# A nanobody against a Methanohalophilus nucleotidyltransferase domain

## The starting interface

We begin with a nanobody of 119 residues that meets its target with all three CDR loops. The target is a polymerase beta nucleotidyltransferase domain-containing protein from Methanohalophilus halophilus, possibly just one domain of it.

Target sequence: MITFCQRNDIAFLGLFGSFSRREQTRDSDIDLLVSFSETKSLIDHIRMEEELEDLLGIKVDLVTEKSLSPYISSHIRQDLKILYCEG

Starting nanobody: EVQLVESGGGVVQPGGSLRLSCAASGSIDDIIVMAWYRQAPGKQRELVALINLFGSIKSADSVKGRFTISRVNAKDTVYLQMNSLRPEDTALYYCYMLATRGELAVDYWGQGTLVTVSS

Predicted structure:
């Protein structure tokens, strides 16, 4: 995971949603909150989702901090489990 | 301090079988994914088999029908049963786990156990 984050200019990666709350079902996506240290394209985003899905064996919903409303962001941070944070 | 402890590697003839095991030591809350990876000399590390917390399994095409991943739900232990082994299965086999621990989600790698298939 650390190598993946460094290779993709990830500044932060966190687990949230049903997997963080232990409410997941067989149909649940794993929700990951991400921020980047560099600008990333839509193609980069899709590639990173696919790589994470291959690593985890579960469908991944990779969500950027910039795509969240302030209201949703505050709720997500209550559940957040930190996976990577560049120092 | 969580460590993954692998065992079961060794030298075996083609067509033989081995069973790898990996156990987590230390305190883990929930395991999301358990997997086995391998790295042959001069090659990139590749996924061999993966099992998620729902018991869904993903395996590399090269090992389908020969290798079986399994876990013990009450323990932080994952197994890889390797049957019909071939020389091209020779590699260092690594255990991988993604788990939660308090406010963190952490991925862990084992040190690797060597599997050698030779006549």
């Amino acid at each position: 995971m650390i190598t993946f984050c460094q290779r993709n200019d990830i500044a932060f990666l966190g687990l949230f949603g049903s997997f963080s709350r232990r409410e997941q079902t067989r149909d649940s996506d794993i929700d990951l909150l991400v921020s980047f240290s560099e600008t990333k394209s839509l193609i980069d985003h899709i590639r990173m989702e696919e790589e994470l899905e291959d690593l985890l064996g579960i469908k991944v919903d990779l969500v950027t901090e910039k795509s969240l409303s302030p209201y949703i962001s505050s709720h997500i941070r209550q559940d957040l489990k930190i996976l990577y944070c560049e120092g | 301090e969580v460590q993954l402890v692998e065992s079961g590697g060794g030298v075996v003839q083609p067509g033989g079988s081995l069973r790898l095991s990996c156990a987590a030591s230390g305190s883990i809350d929930d395991i999301i994914v358990m997997a086995w990876y391998r790295q042959a000399p001069g090659k990139q590390r590749e996924l061999v088999a993966l099992i998620n917390l729902f018991g869904s399994i993903k395996s590399a095409d090269s090992v389908k029908g020969r290798f079986t991943i399994s876990r013990v739900n009450a323990k932080d232990t994952v197994y890889l049963q390797m049957n019909s082994l071939r020389p091209e299965d020779t590699a260092l086999y690594y255990c991988y786990m993604l788990a939660t621990r308090g406010e963190l989600a952490v991925d862990y790698w084992g040190q690797g156990t060597l599997v050698t298939v030779s006549s």

Numbering runs sequentially along each chain and follows no antibody scheme. All structures and binding effects here are model predictions, and experiments might show something different.

The binder's CDR1 reaches the target's F19 and R22. CDR2 lies between the target's loop at Q24 to R26 and the end of a helix at D54 to L56. CDR3 runs along the target's strand from K81 to L83, hydrogen bonding backbone to backbone with I82, and finishes at the target's N-terminus. This design is our first reference, and each trial is compared with the best design up to that point.

## CDR2 and the helix end

Trial 1 makes the change L50T in CDR2, and predicted affinity rises. The leucine rests against the target's L56 and G57, whereas the threonine touches L55. The binder's framework joins in, with Y37 reaching the target's L55 and L47 reaching D54 and L55, although CDR3 loses contact with the target's L15 and L56. The shorter side chain may let the helix settle closer. T50 goes into the reference.

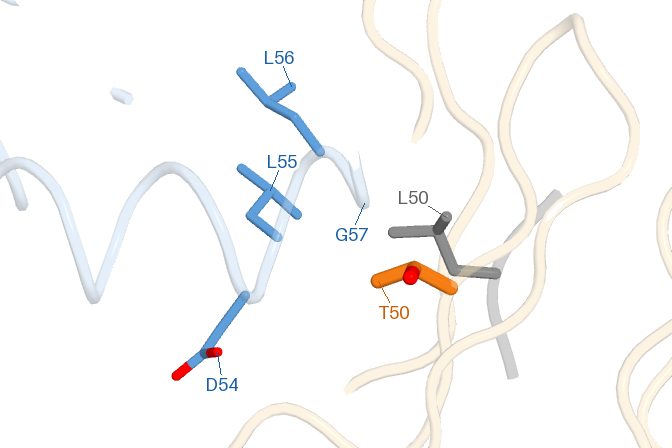
L50T beside the target's D54, L55, L56 and G57, with the old side chain in gray, the new one in orange and the target's residues in blue. Only one of the repeated predictions is pictured each time, with dashes for its possible hydrogen bonds; the text goes by what most predictions agree on, which may be fewer bonds.

Trial 2 combines L53Y in CDR2 with A105S in CDR3, and predicted affinity falls. In the reference, the binder's L53 touches the target's F19 and Q24, and its A105 touches L83. The variant cannot be placed reliably, so we have no new contacts to read. Both changes bring a hydroxyl near hydrophobic surface, but we cannot separate their effects.

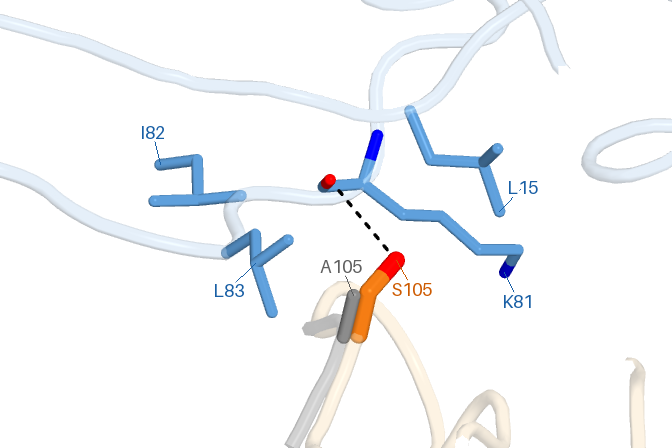
A105S near the target's L15, K81, I82 and L83.

## CDR3, the strand and the N-terminus

With A105L, in trial 3, predicted affinity rises sharply. The leucine keeps the alanine's backbone bonding to the target's I82 and its contact with L83, and extends to L15. The binder's D107 also gains a hydrogen bond to the backbone of the target's I2. The likely explanation is that leucine fills hydrophobic space that alanine leaves open. We carry L105 forward.

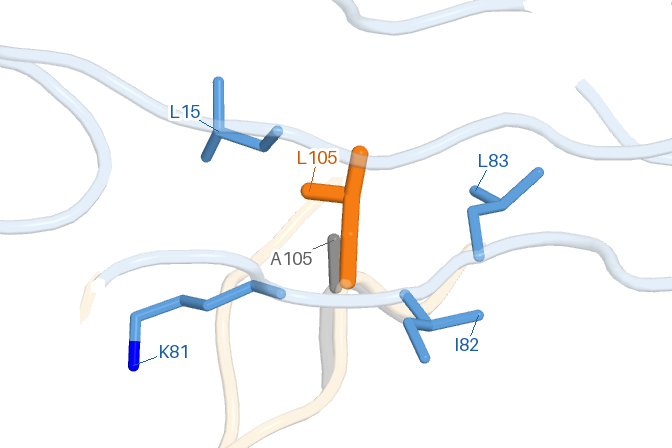
A105L with the target's L15, K81, I82 and L83.

Trial 4 tries D107P, and predicted affinity falls steeply. The aspartate hydrogen bonds to the backbone of the target's M1 and I2, while the proline variant has no dependable pose. Proline's side chain cannot make those bonds, and its rigid ring may also distort CDR3.

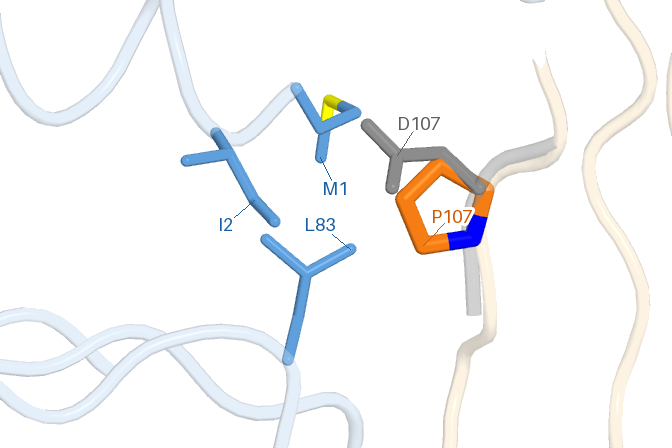
D107P near the target's M1, I2 and L83, with the variant laid onto the earlier design's pose.

In trial 5, L104Y leaves predicted affinity about level. The leucine only grazes the target's K81 and I82, and the tyrosine lies more fully against I82. That contact brings no clear benefit here, so the reference keeps leucine.

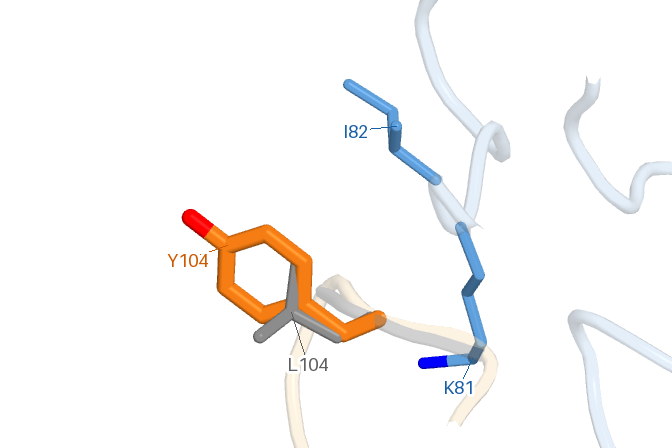
L104Y beside the target's K81 and I82.

## The surface around the target's F19

Trial 6 pairs F54N in CDR2 with L105A, and predicted affinity falls a long way. The binder's F54 spans the target's F19, T25, R26 and I58. Asparagine stays by Q24 to R26 and hydrogen bonds to the T25 backbone, but gives up hydrophobic F19 and I58. Alanine, meanwhile, loses the target's L15. Since L105A undoes the large gain of trial 3, it could explain much of the fall, and the share due to F54N is unknown.

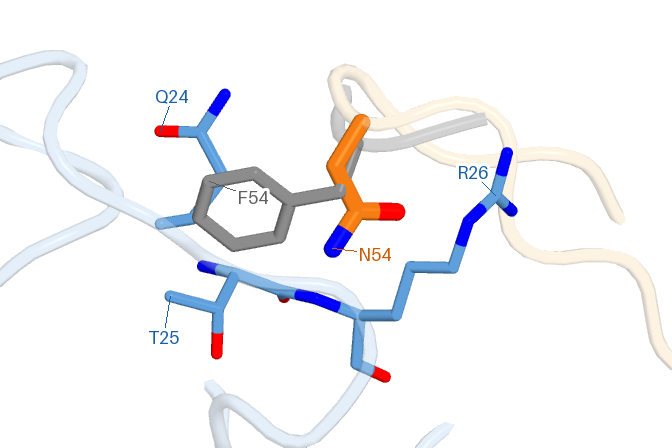
F54N with the target's Q24, T25 and R26, the old binder laid onto the new pose.

Trial 7 introduces D30M in CDR1, and predicted affinity hardly moves. The aspartate's salt bridge to the target's R22 gives way to methionine contacts with F19, R22 and Q24, while the binder's framework loses touch with the helix. Gains and losses appear to balance, and D30 stays.

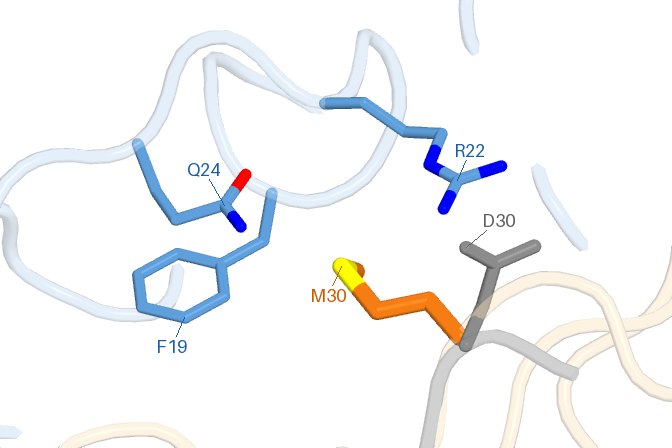
D30M among the target's F19, R22 and Q24.

For trial 8, the changes are F54N and Y96N, and predicted affinity falls heavily. No convincing pose emerges. The binder loses both the ring that covers the target's F19 and I58 and the CDR3 ring that leans on L55. Small polar side chains are probably poor substitutes on such surfaces, though we cannot apportion the loss.

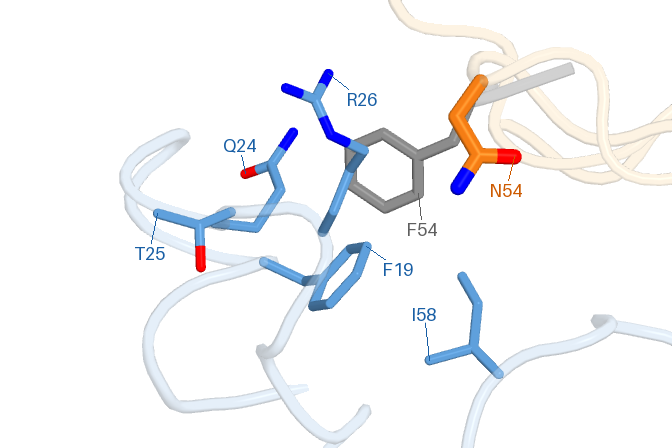
F54N near the target's F19, Q24, T25, R26 and I58, with the variant laid onto the earlier design's pose.

Trial 9 makes F54L alone, and predicted affinity falls. Of the phenylalanine's partners on the target, leucine keeps only F19, losing T25, R26 and I58. The binder's N52 also loses its hydrogen bond to the target's G57 backbone. Hydrophobic character alone seems insufficient here, and the breadth of the ring probably matters.

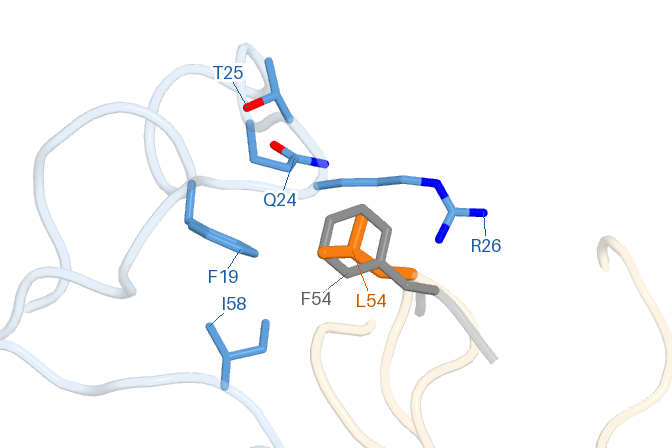
F54L with the target's F19, Q24, T25, R26 and I58.

## The strand and its surroundings

Trial 10 brings together A35V in CDR1 and T100I in CDR3, and predicted affinity falls markedly. At binder position 35, either residue merely brushes the target's L55. Isoleucine keeps the threonine's contact with the target's K81 and adds L15, and the binder's E103 gains a salt bridge to K81. However, the binder's V33, Y37 and L47 all lose contacts with the helix. The added bulk may shift the binder, but neither change is tested alone.

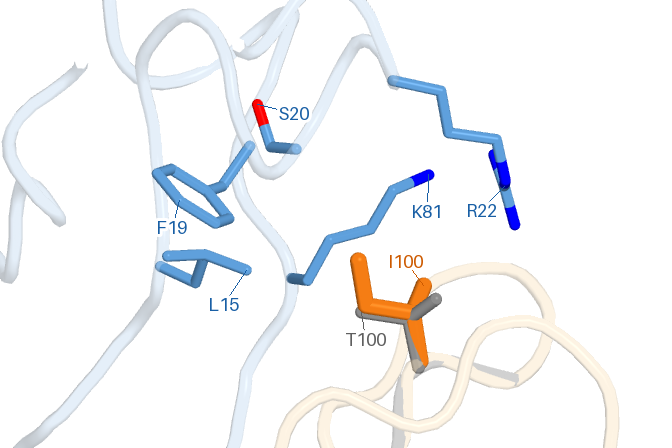
T100I near the target's L15, F19, S20, R22 and K81.

Trial 11 combines L104Y with D107E, and predicted affinity rises. Tyrosine again lies against the target's I82. Glutamate keeps the aspartate's hydrogen bonds to the backbone of the target's M1 and I2, and its longer side chain also rests on I2. Because L104Y alone was neutral, the gain probably comes from D107E or from the two acting together. Both enter the reference.

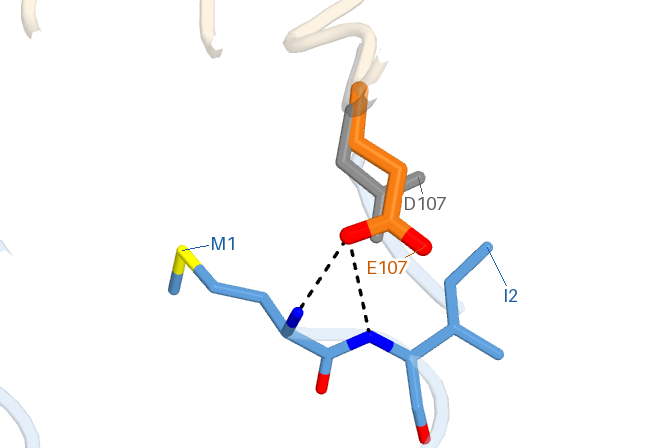
D107E with the target's M1 and I2.

## The helix, the strand and the adjoining loops

In trial 12, with T50N and Y96G, predicted affinity falls drastically. In the reference, the binder's T50 and Y96 both touch the target's L55, and T50 also hydrogen bonds to its backbone. The variant finds no trustworthy placement, perhaps because the changes together strip away much of the cover around that leucine.

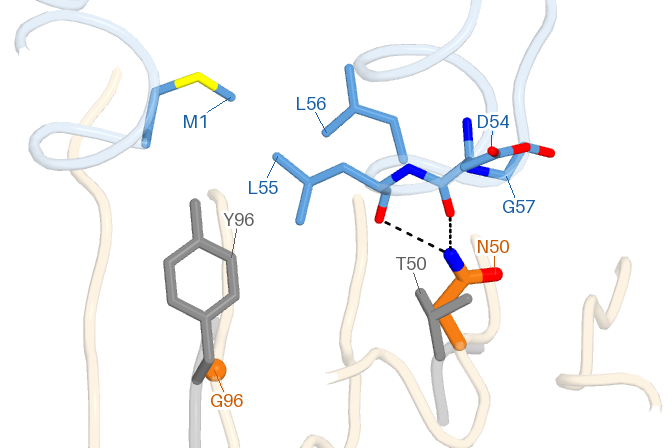
T50N and Y96G near the target's M1, D54, L55, L56 and G57.

Predicted affinity falls with Y104V, the change in trial 13. Where tyrosine rests on the target's I82, valine scarcely reaches K81 or I82. Leucine made similarly light contact yet matched tyrosine in trial 5, so contacts alone do not explain this. Valine's shorter, branched shape may matter, or tyrosine may count for more alongside the binder's E107.

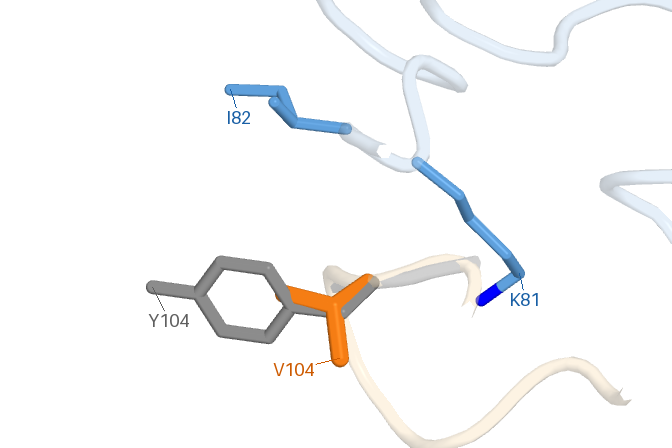
Y104V beside the target's K81 and I82.

Trial 14 tests T50N by itself, and predicted affinity falls. Asparagine hydrogen bonds to the backbone of the target's D54 and L55, but loses threonine's close packing against L55, as do the binder's V33 and L47. Added hydrogen bonding apparently cannot replace that fit. The fall is smaller than in trial 12, suggesting that Y96G contributed there.

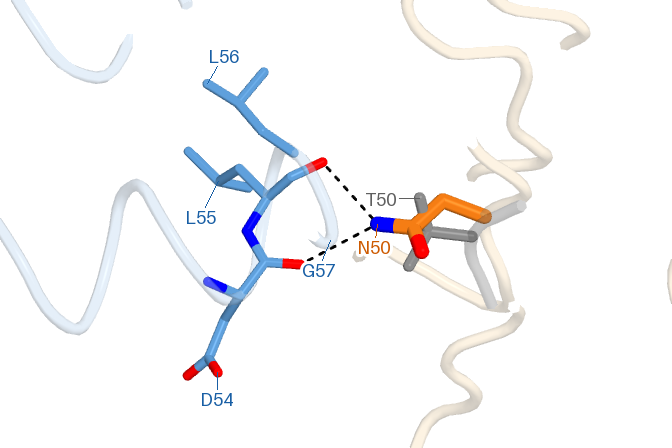
T50N with the target's D54, L55, L56 and G57.

With D30Y and F54L, in trial 15, predicted affinity falls. Tyrosine still touches the target's R22, but trades the salt bridge for hydrogen bonds to Q24 and the F19 backbone. The binder's D29 now pairs with R22. Leucine retains only the target's I58 from the phenylalanine's contacts. F54L was unfavorable alone in trial 9, so it may explain this result, leaving the effect of D30Y uncertain.

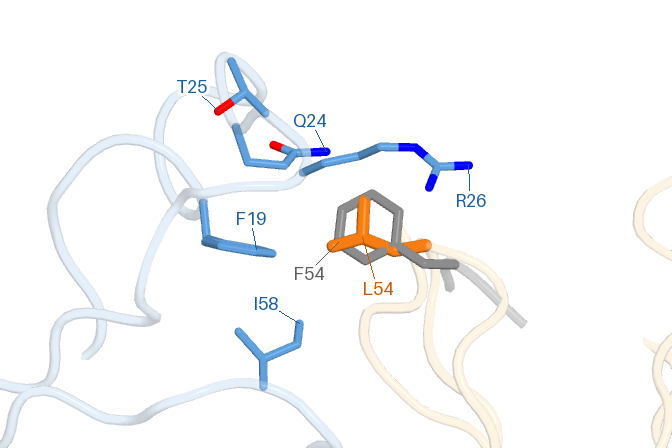
F54L near the target's F19, Q24, T25, R26 and I58.

Trial 16 makes N52Y in CDR2, and predicted affinity falls sharply. The asparagine hydrogen bonds to the backbone of the target's L56 and G57 and touches I58. The tyrosine variant yields no reliable pose. Its large ring probably cannot fit this spot or reproduce the bonds of the compact amide.

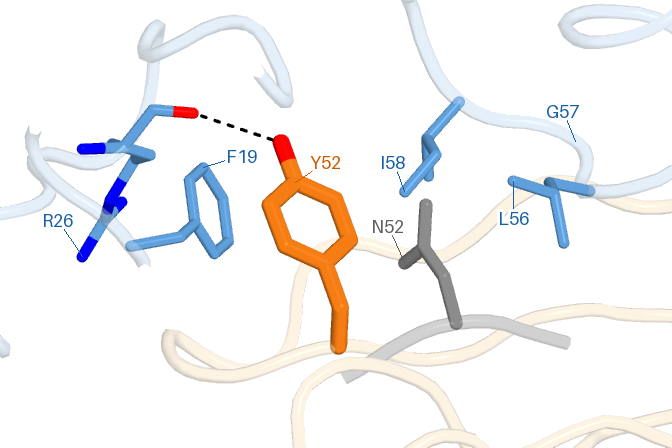
N52Y near the target's F19, R26, L56, G57 and I58.

## The assembled interface

The best design overall comes from trial 11 and carries L50T, L104Y, A105L and D107E. Its interface is modelled with confidence, and its predicted affinity is far above that of the start.

Final nanobody: EVQLVESGGGVVQPGGSLRLSCAASGSIDDIIVMAWYRQAPGKQRELVATINLFGSIKSADSVKGRFTISRVNAKDTVYLQMNSLRPEDTALYYCYMLATRGEYLVEYWGQGTLVTVSS

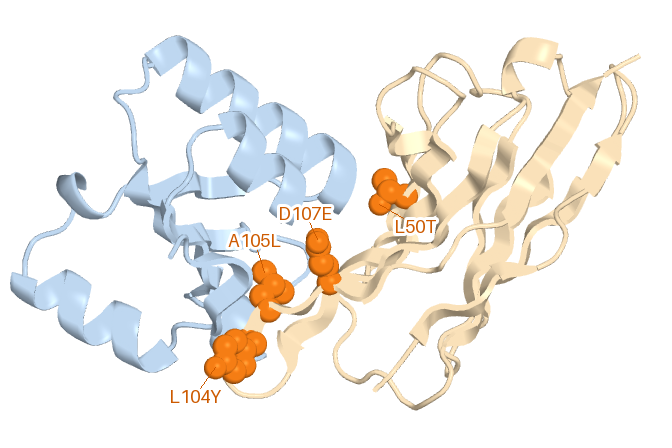
The whole final complex, with the target in pale blue, the binder in pale orange and the side chains that differ from the start as orange spheres.

So what does this target want? Along its strand, the predictions favor a CDR3 that bonds backbone to backbone with I82, with leucine at binder position 105 to reach the target's L15 and L83. They favor glutamate at binder position 107, facing the target's N-terminal backbone, together with tyrosine at 104.

At the target's helix end, they favor compact polar residues on the binder, threonine at 50 and asparagine at 52, with Y96 and the framework helping to cover the target's L55. Across the target's F19, R26 and I58, they favor the broad ring of the binder's F54. Binder position 30 is more forgiving, accepting aspartate or methionine.

The predictions argue against shrinking binder residues 54 or 105, and against asparagine at 50, tyrosine at 52, valine at 104 and proline at 107. They also caution against trading close hydrophobic packing for extra hydrogen bonds.